The target is an ArsR-type helix-turn-helix domain-containing protein from Pseudomonadota. Its site is mostly helical, with an acidic stretch near the N-terminus and a second patch where arginines lie among nonpolar residues, ending in a loop.

Target sequence: MEELNKVFESVADYFSLLSEPSRLKIMHCLCSGEESVNAVVQAAGLTQANASRHLSLLYRAGVVARRRDGNQVFYRLIDPNFAELCRTVCISIAARDEVQPRAAQRESLLRLERELKPKRRTPGTGRDSDAQQ

The binder is a nanobody, which starts as: QVQLVESGGGSVQAGGSLRLSCAASGVTELVSTMGWFRQAPGKQREFVAAIRVRSGRTYYADSVKGRFTITRDNAKNTMYLQMDSLKPEDTAVYYCNAKLFFVNRRSEDYWGQGTQVTVSS

Residues are numbered sequentially along each chain, without an antibody numbering scheme. All structures here are predicted, and every effect on binding is computed from them rather than measured.

At the start, the binder's CDR2 faces the acidic stretch around target Glu9 and Asp13. CDR1 lies against target Arg53, Leu57, Arg60 and Ala61, and CDR3 reaches across both patches.

Trial 1 makes two edits in CDR3, F102W and V103I. Binder Phe102 rests against target Arg60 and Ala61, while Val103 touches target Tyr14 and forms a backbone-to-backbone hydrogen bond with Ala61. Together the edits are expected to reduce affinity sharply. The variant has no reliable placement on the target. Both side chains grow, so crowding is plausible, but this trial cannot separate their effects.

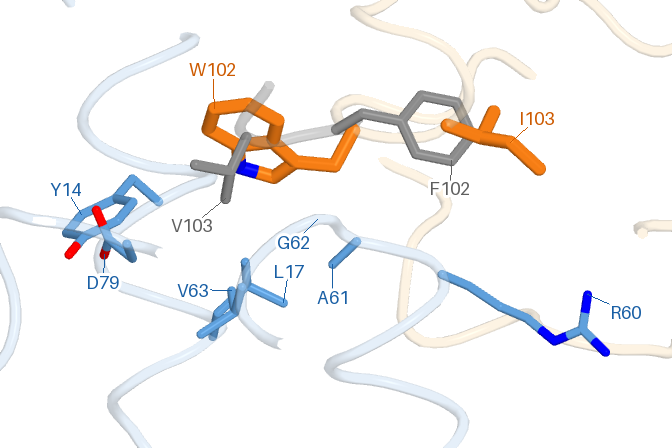
F102W and V103I overlaid on the earlier pose near Tyr14, Arg60 and Ala61, with old side chains gray, new ones orange and target residues blue. These views use one predicted model apiece and draw its polar contacts as dashes; the text goes by what most predictions agree on, which may be fewer bonds.

Trial 2 takes F102W alone, changing the ring that meets target Arg60 and Ala61. Predicted affinity falls steeply, and again no dependable binding geometry emerges. Tryptophan is thus enough to cause the loss, perhaps because its double ring does not fit where phenylalanine does.

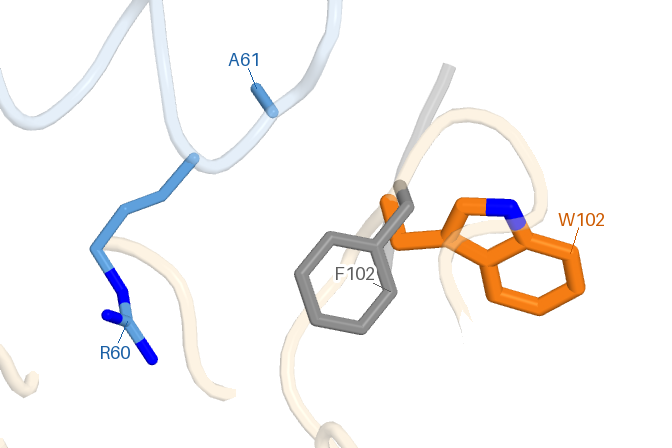
F102W beside target Arg60 and Ala61.

Trial 3 introduces R52Y in CDR2. Binder Arg52 forms salt bridges with target Glu9 and Asp13, and also lies against Glu9 and hydrogen-bonds to its backbone. The edit is expected to enhance affinity and enters the working design. Tyr52 keeps only the packing against Glu9, but other binder residues gain contacts: Ser32 hydrogen-bonds to Asp13, Ser55 to Glu9, and Arg54 reaches target Ala12. Binder Phe101 loses touch with target Ser10. The ring may let the loops settle so that short polar groups take over the acidic partners.

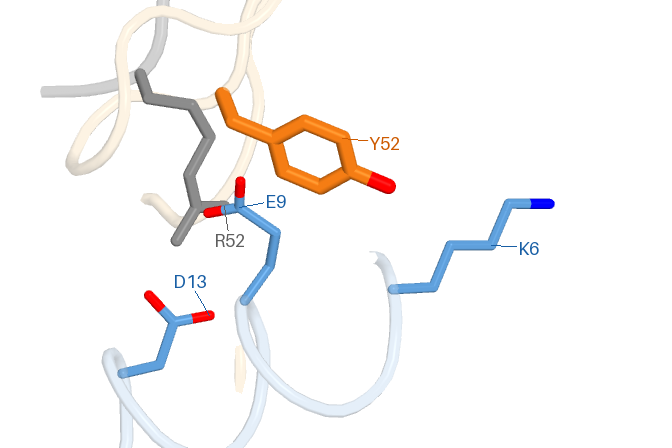
R52Y with target Lys6, Glu9 and Asp13.

In trial 4 the edit is R54M, also in CDR2. Binder Arg54 lies along target Ala12, Asp13 and Ser16, with a salt bridge to Asp13 and a hydrogen bond to Ser16. A large reduction in affinity is expected relative to the working design. The modelled complex is too uncertain to assign contacts. Methionine is long and flexible but cannot replace those polar bonds, which suggests that the charged tip matters.

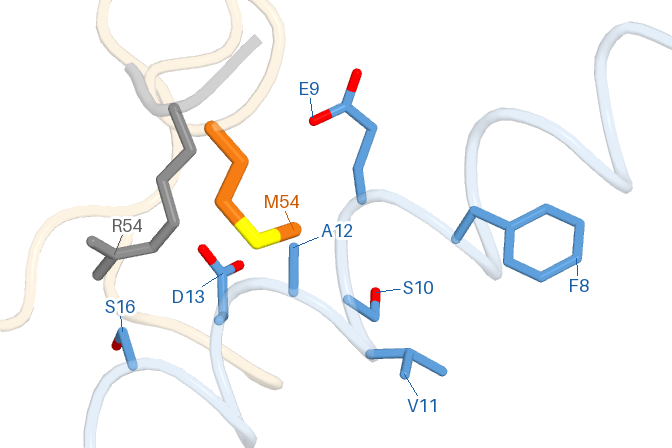
R54M overlaid on the earlier pose, near target Ala12, Asp13 and Ser16.

Trial 5, R54S, puts a small polar residue in place of the same arginine, the partner of target Asp13 and Ser16. This too is expected to reduce affinity greatly, and it yields no convincing pose. Serine can form hydrogen bonds, but it is uncharged and probably too short to stand in for arginine.

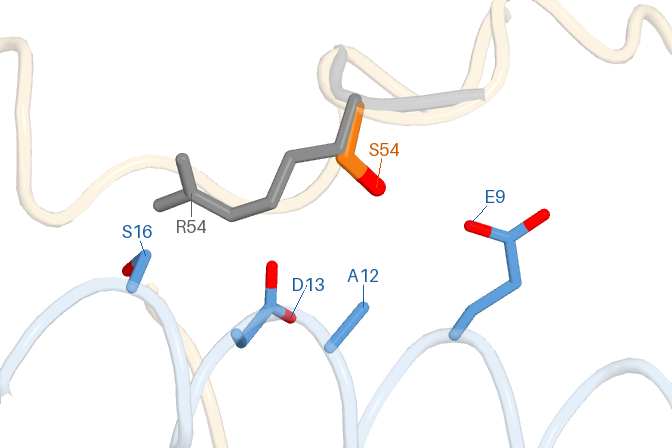
R54S on the earlier pose, with target Glu9, Ala12, Asp13 and Ser16.

Trial 6 makes N104D in CDR3, where the asparagine touches Gly62 in the target's loop. Affinity is expected to stay about the same, and the working design keeps Asn104. The aspartate still touches Gly62. Binder Tyr59 gains a hydrogen bond to target Glu2, and binder Arg105 gains one to the backbone of target Arg60. Meanwhile binder Arg57 and Phe101 lose contact with target Asn5 and Leu17, respectively. The similar shape appears tolerated, with gains and losses possibly cancelling.

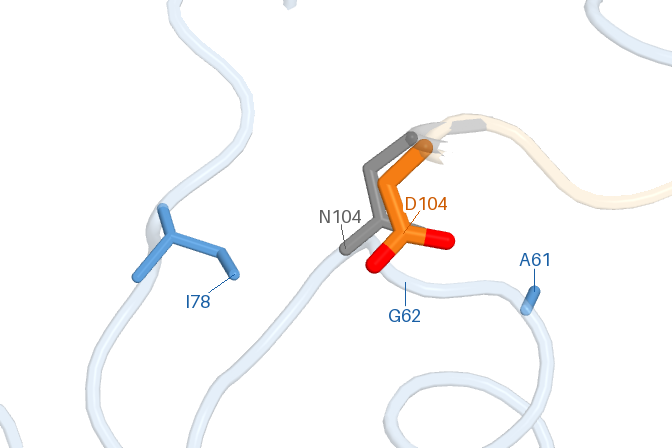
N104D near target Ala61, Gly62 and Ile78.

Trial 7 turns to CDR1 with S32R, replacing the serine that hydrogen-bonds to target Asp13. The edit is expected to reduce affinity. Arg32 lies against Asp13 and forms a salt bridge with it, while binder Asn104 comes away from target Gly62. Fitting the longer side chain may shift the binder enough to outweigh the new charge pair.

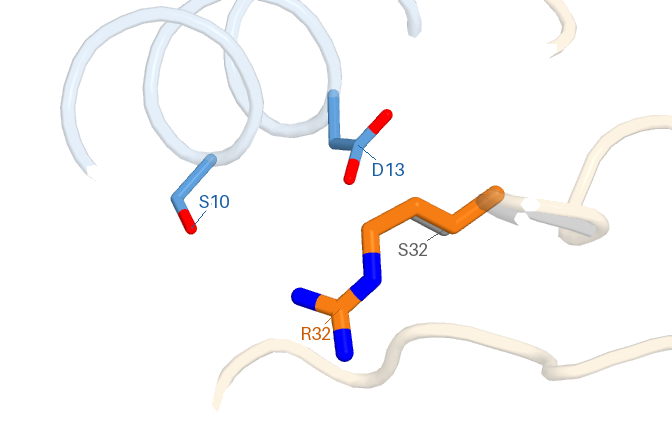
S32R with target Ser10 and Asp13.

Trial 8 is V27K, at a CDR1 valine that leans on target Arg60. Much weaker binding is predicted, with no trustworthy arrangement of the two proteins. Lysine brings a positive charge toward an already basic patch, so repulsion and the loss of nonpolar packing are likely causes.

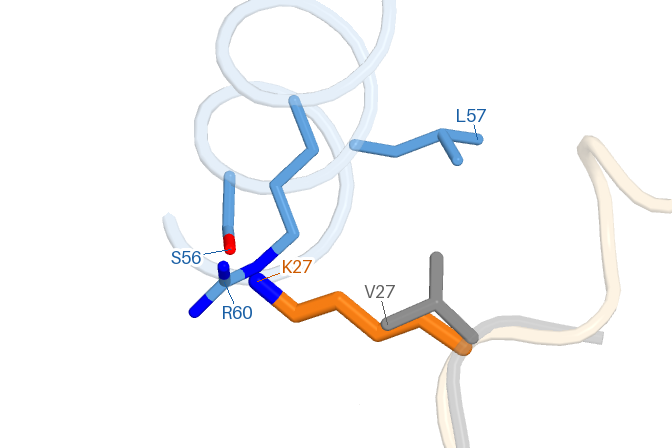
V27K superimposed on the earlier pose, beside target Ser56, Leu57 and Arg60.

Trial 9 makes F101N in CDR3. In the working design, this phenylalanine sits against target Asp13 and Leu17. The edit is expected to reduce affinity severely. Asn101 hydrogen-bonds to Asp13 but no longer reaches Leu17. Binder Arg57 and Asn104 also lose their contacts with target Asn5 and Gly62, although binder Arg105 gains a hydrogen bond to the backbone of target Arg60. The added polar bonds apparently cannot replace the ring's broad nonpolar surface.

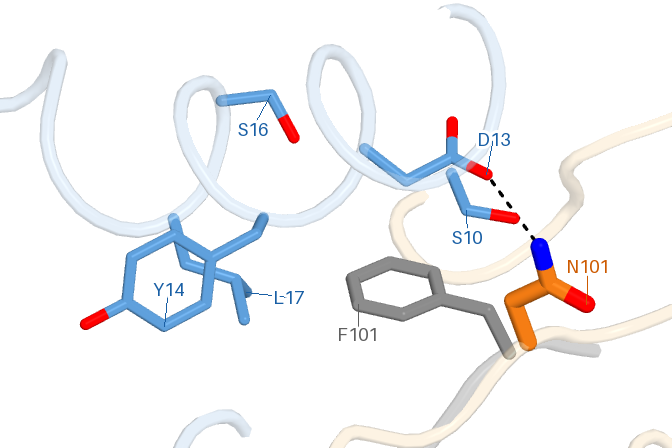
F101N among target Asp13, Tyr14 and Leu17.

Trial 10, S32I, puts a branched nonpolar side chain where the binder's serine bonds to target Asp13. Expected affinity drops a long way, and the binder's position becomes uncertain. Isoleucine adds bulk and offers the carboxylate no hydrogen bond. Together with S32R, this suggests that the position needs to be both small and polar.

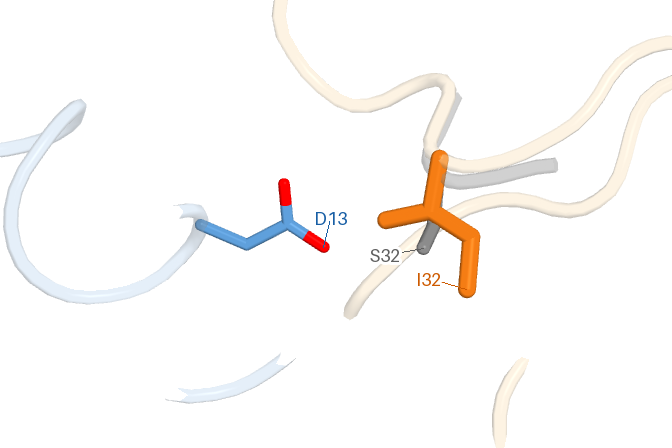
S32I next to target Asp13.

Trial 11 applies L30T in CDR1, where the leucine nestles against target Leu57, Arg60 and Ala61. The change is expected to reduce affinity greatly. No new contacts can be read with confidence. Threonine is shorter and more polar, and probably leaves this nonpolar surface poorly covered.

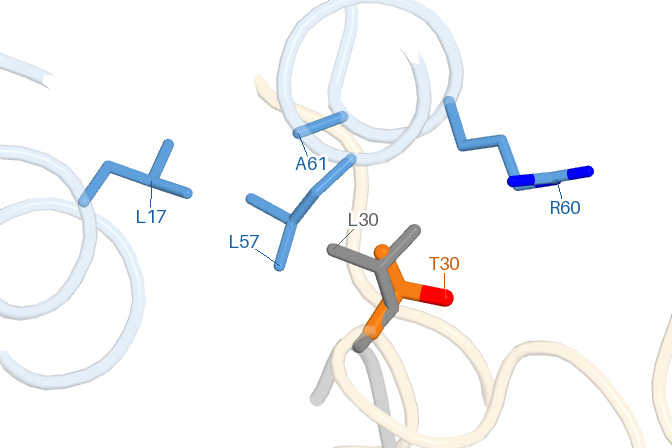
L30T with target Leu17, Leu57, Arg60 and Ala61.

Trial 12 pairs N104D with R106P in CDR3. Binder Asn104 touches target Gly62, whereas binder Arg106 has no consistent partner on the target. A large loss of affinity is predicted, without a settled pose. Since N104D alone is about neutral, suspicion falls on the proline or the combination. Proline restricts the backbone and could reshape the loop even from outside the interface.

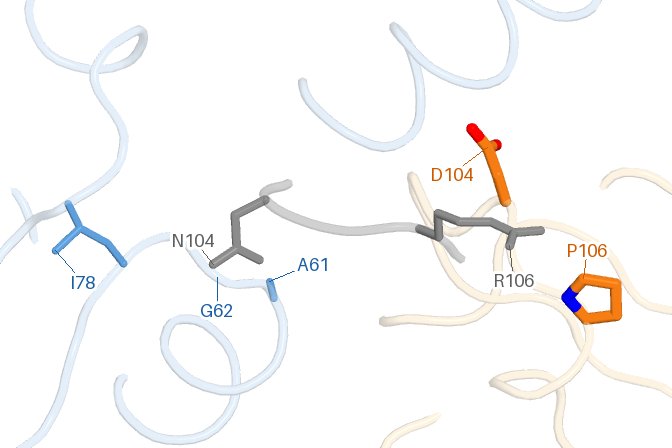
N104D and R106P on the earlier pose, with target Ala61, Gly62 and Ile78.

Trial 13 combines T33S in CDR1 with R57T in CDR2. Binder Thr33 makes no lasting target contact, and binder Arg57 rests on target Asn5. The pair is expected to enhance affinity, and both edits join R52Y in the working design. Ser33 likewise has no regular partner, and Thr57 only grazes target Glu9. These contacts do not explain the gain, and neither edit can be credited alone.

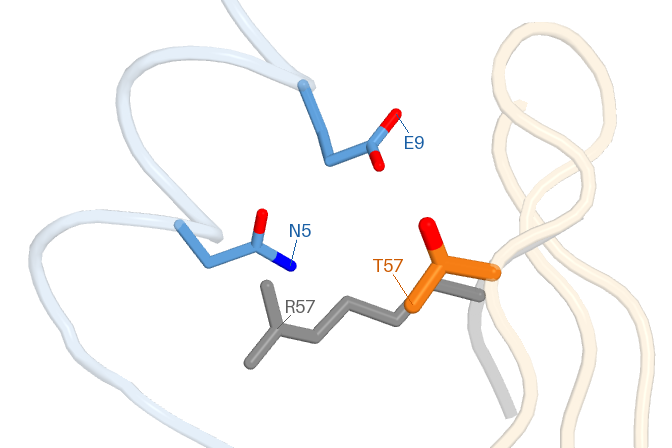
R57T near target Asn5 and Glu9.

Trial 14 revisits the binder valine beside target Arg60, with V27W. Enhanced affinity is expected, and the edit is carried into the working design. Trp27 keeps the contact with Arg60 and spreads across target Arg53, Ser56 and Leu57. Its broad, uncharged ring can lie against both leucine and arginine side chains, which may explain why it suits a place where lysine does not.

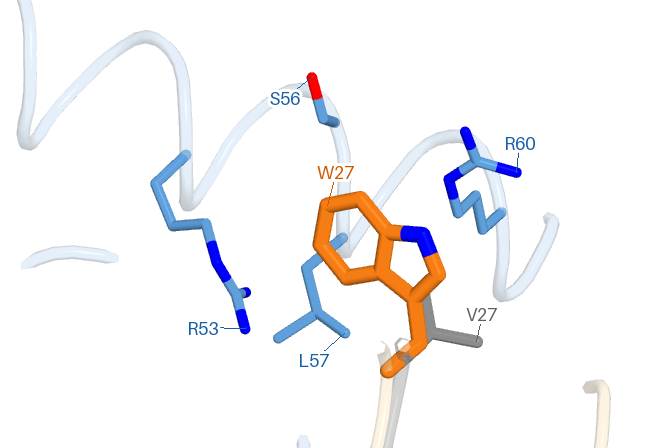
V27W with target Arg53, Ser56, Leu57 and Arg60.

Trial 15 makes Y52R and R54M together in CDR2. Binder Tyr52 lies against target Glu9, while binder Arg54 contacts target Ala12, Asp13 and Ser16, with a salt bridge to Asp13. The combination is expected to reduce affinity sharply. The restored Arg52 touches Glu9, bonds to its backbone and pairs with Asp13, but Met54 merely brushes target Ser16 and Ser19. Binder Ser55 loses its hydrogen bond to Glu9, and binder Val103 shifts its packing from target Gly62 to Ala61. Trials 3 and 4 suggest that both edits contribute, and an arginine at binder position 52 seems no substitute for one at 54.

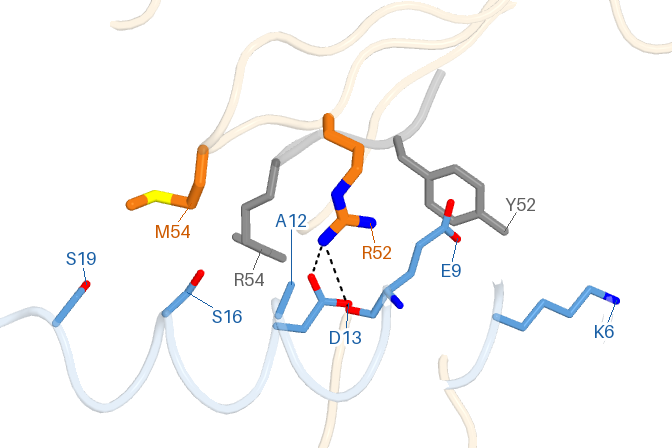
Y52R and R54M with target Glu9, Ala12, Asp13, Ser16 and Ser19.

Trial 16 is L30K, at the CDR1 leucine that meets target Leu57, Arg60 and Ala61. Predicted affinity is far lower, and the complex cannot be modelled reliably. Lysine has the length that threonine lacks but would put a positive charge near Arg60. Both results point to a need for nonpolar bulk here.

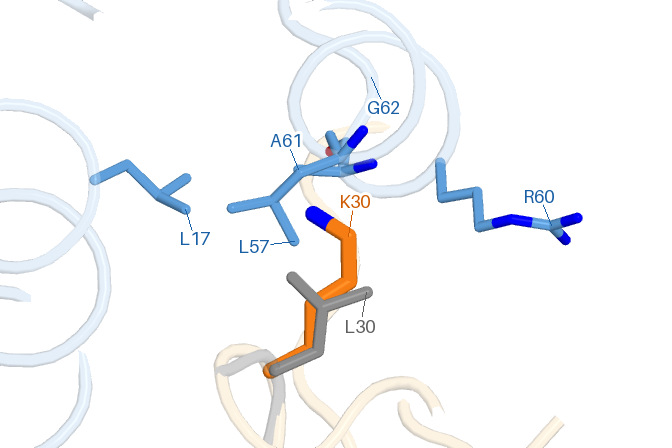
L30K overlaid on the earlier pose, near target Leu57, Arg60 and Ala61.

The best design overall is the working design from trial 14, carrying V27W, T33S, R52Y and R57T. It is expected to have much higher affinity than the starting nanobody, and its interface is predicted with confidence.

Final sequence: QVQLVESGGGSVQAGGSLRLSCAASGWTELVSSMGWFRQAPGKQREFVAAIYVRSGTTYYADSVKGRFTITRDNAKNTMYLQMDSLKPEDTAVYYCNAKLFFVNRRSEDYWGQGTQVTVSS

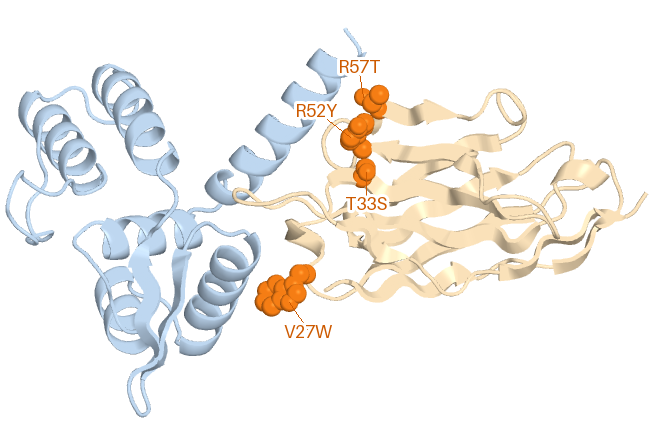
The whole final complex, with the target pale blue, the binder pale orange and side chains that differ from the start as orange spheres.

On the target's acidic helix, the predictions favor well-placed partners over added positive charge. Binder Arg54 supplies the salt bridge to target Asp13, and a small polar Ser32 hydrogen-bonds to the same residue. Tyrosine is preferred to arginine at binder position 52, where it shares target Glu9 with binder Ser55. Binder Phe101 adds an aromatic surface against target Asp13 and Leu17.

Around target Leu57, Arg60 and Ala61, the predictions favor nonpolar packing from the binder: a broad aromatic at 27, leucine at 30, and phenylalanine over tryptophan at 102. Binder Glu29 adds a salt bridge to target Arg53, and binder Val103 a backbone hydrogen bond to Ala61, though neither is tested alone. The binder changes to avoid are lysine at 27 or 30, short polar residues at 30 or 101, extra bulk at 32 or 102, loss of Arg54 and, probably, proline at 106.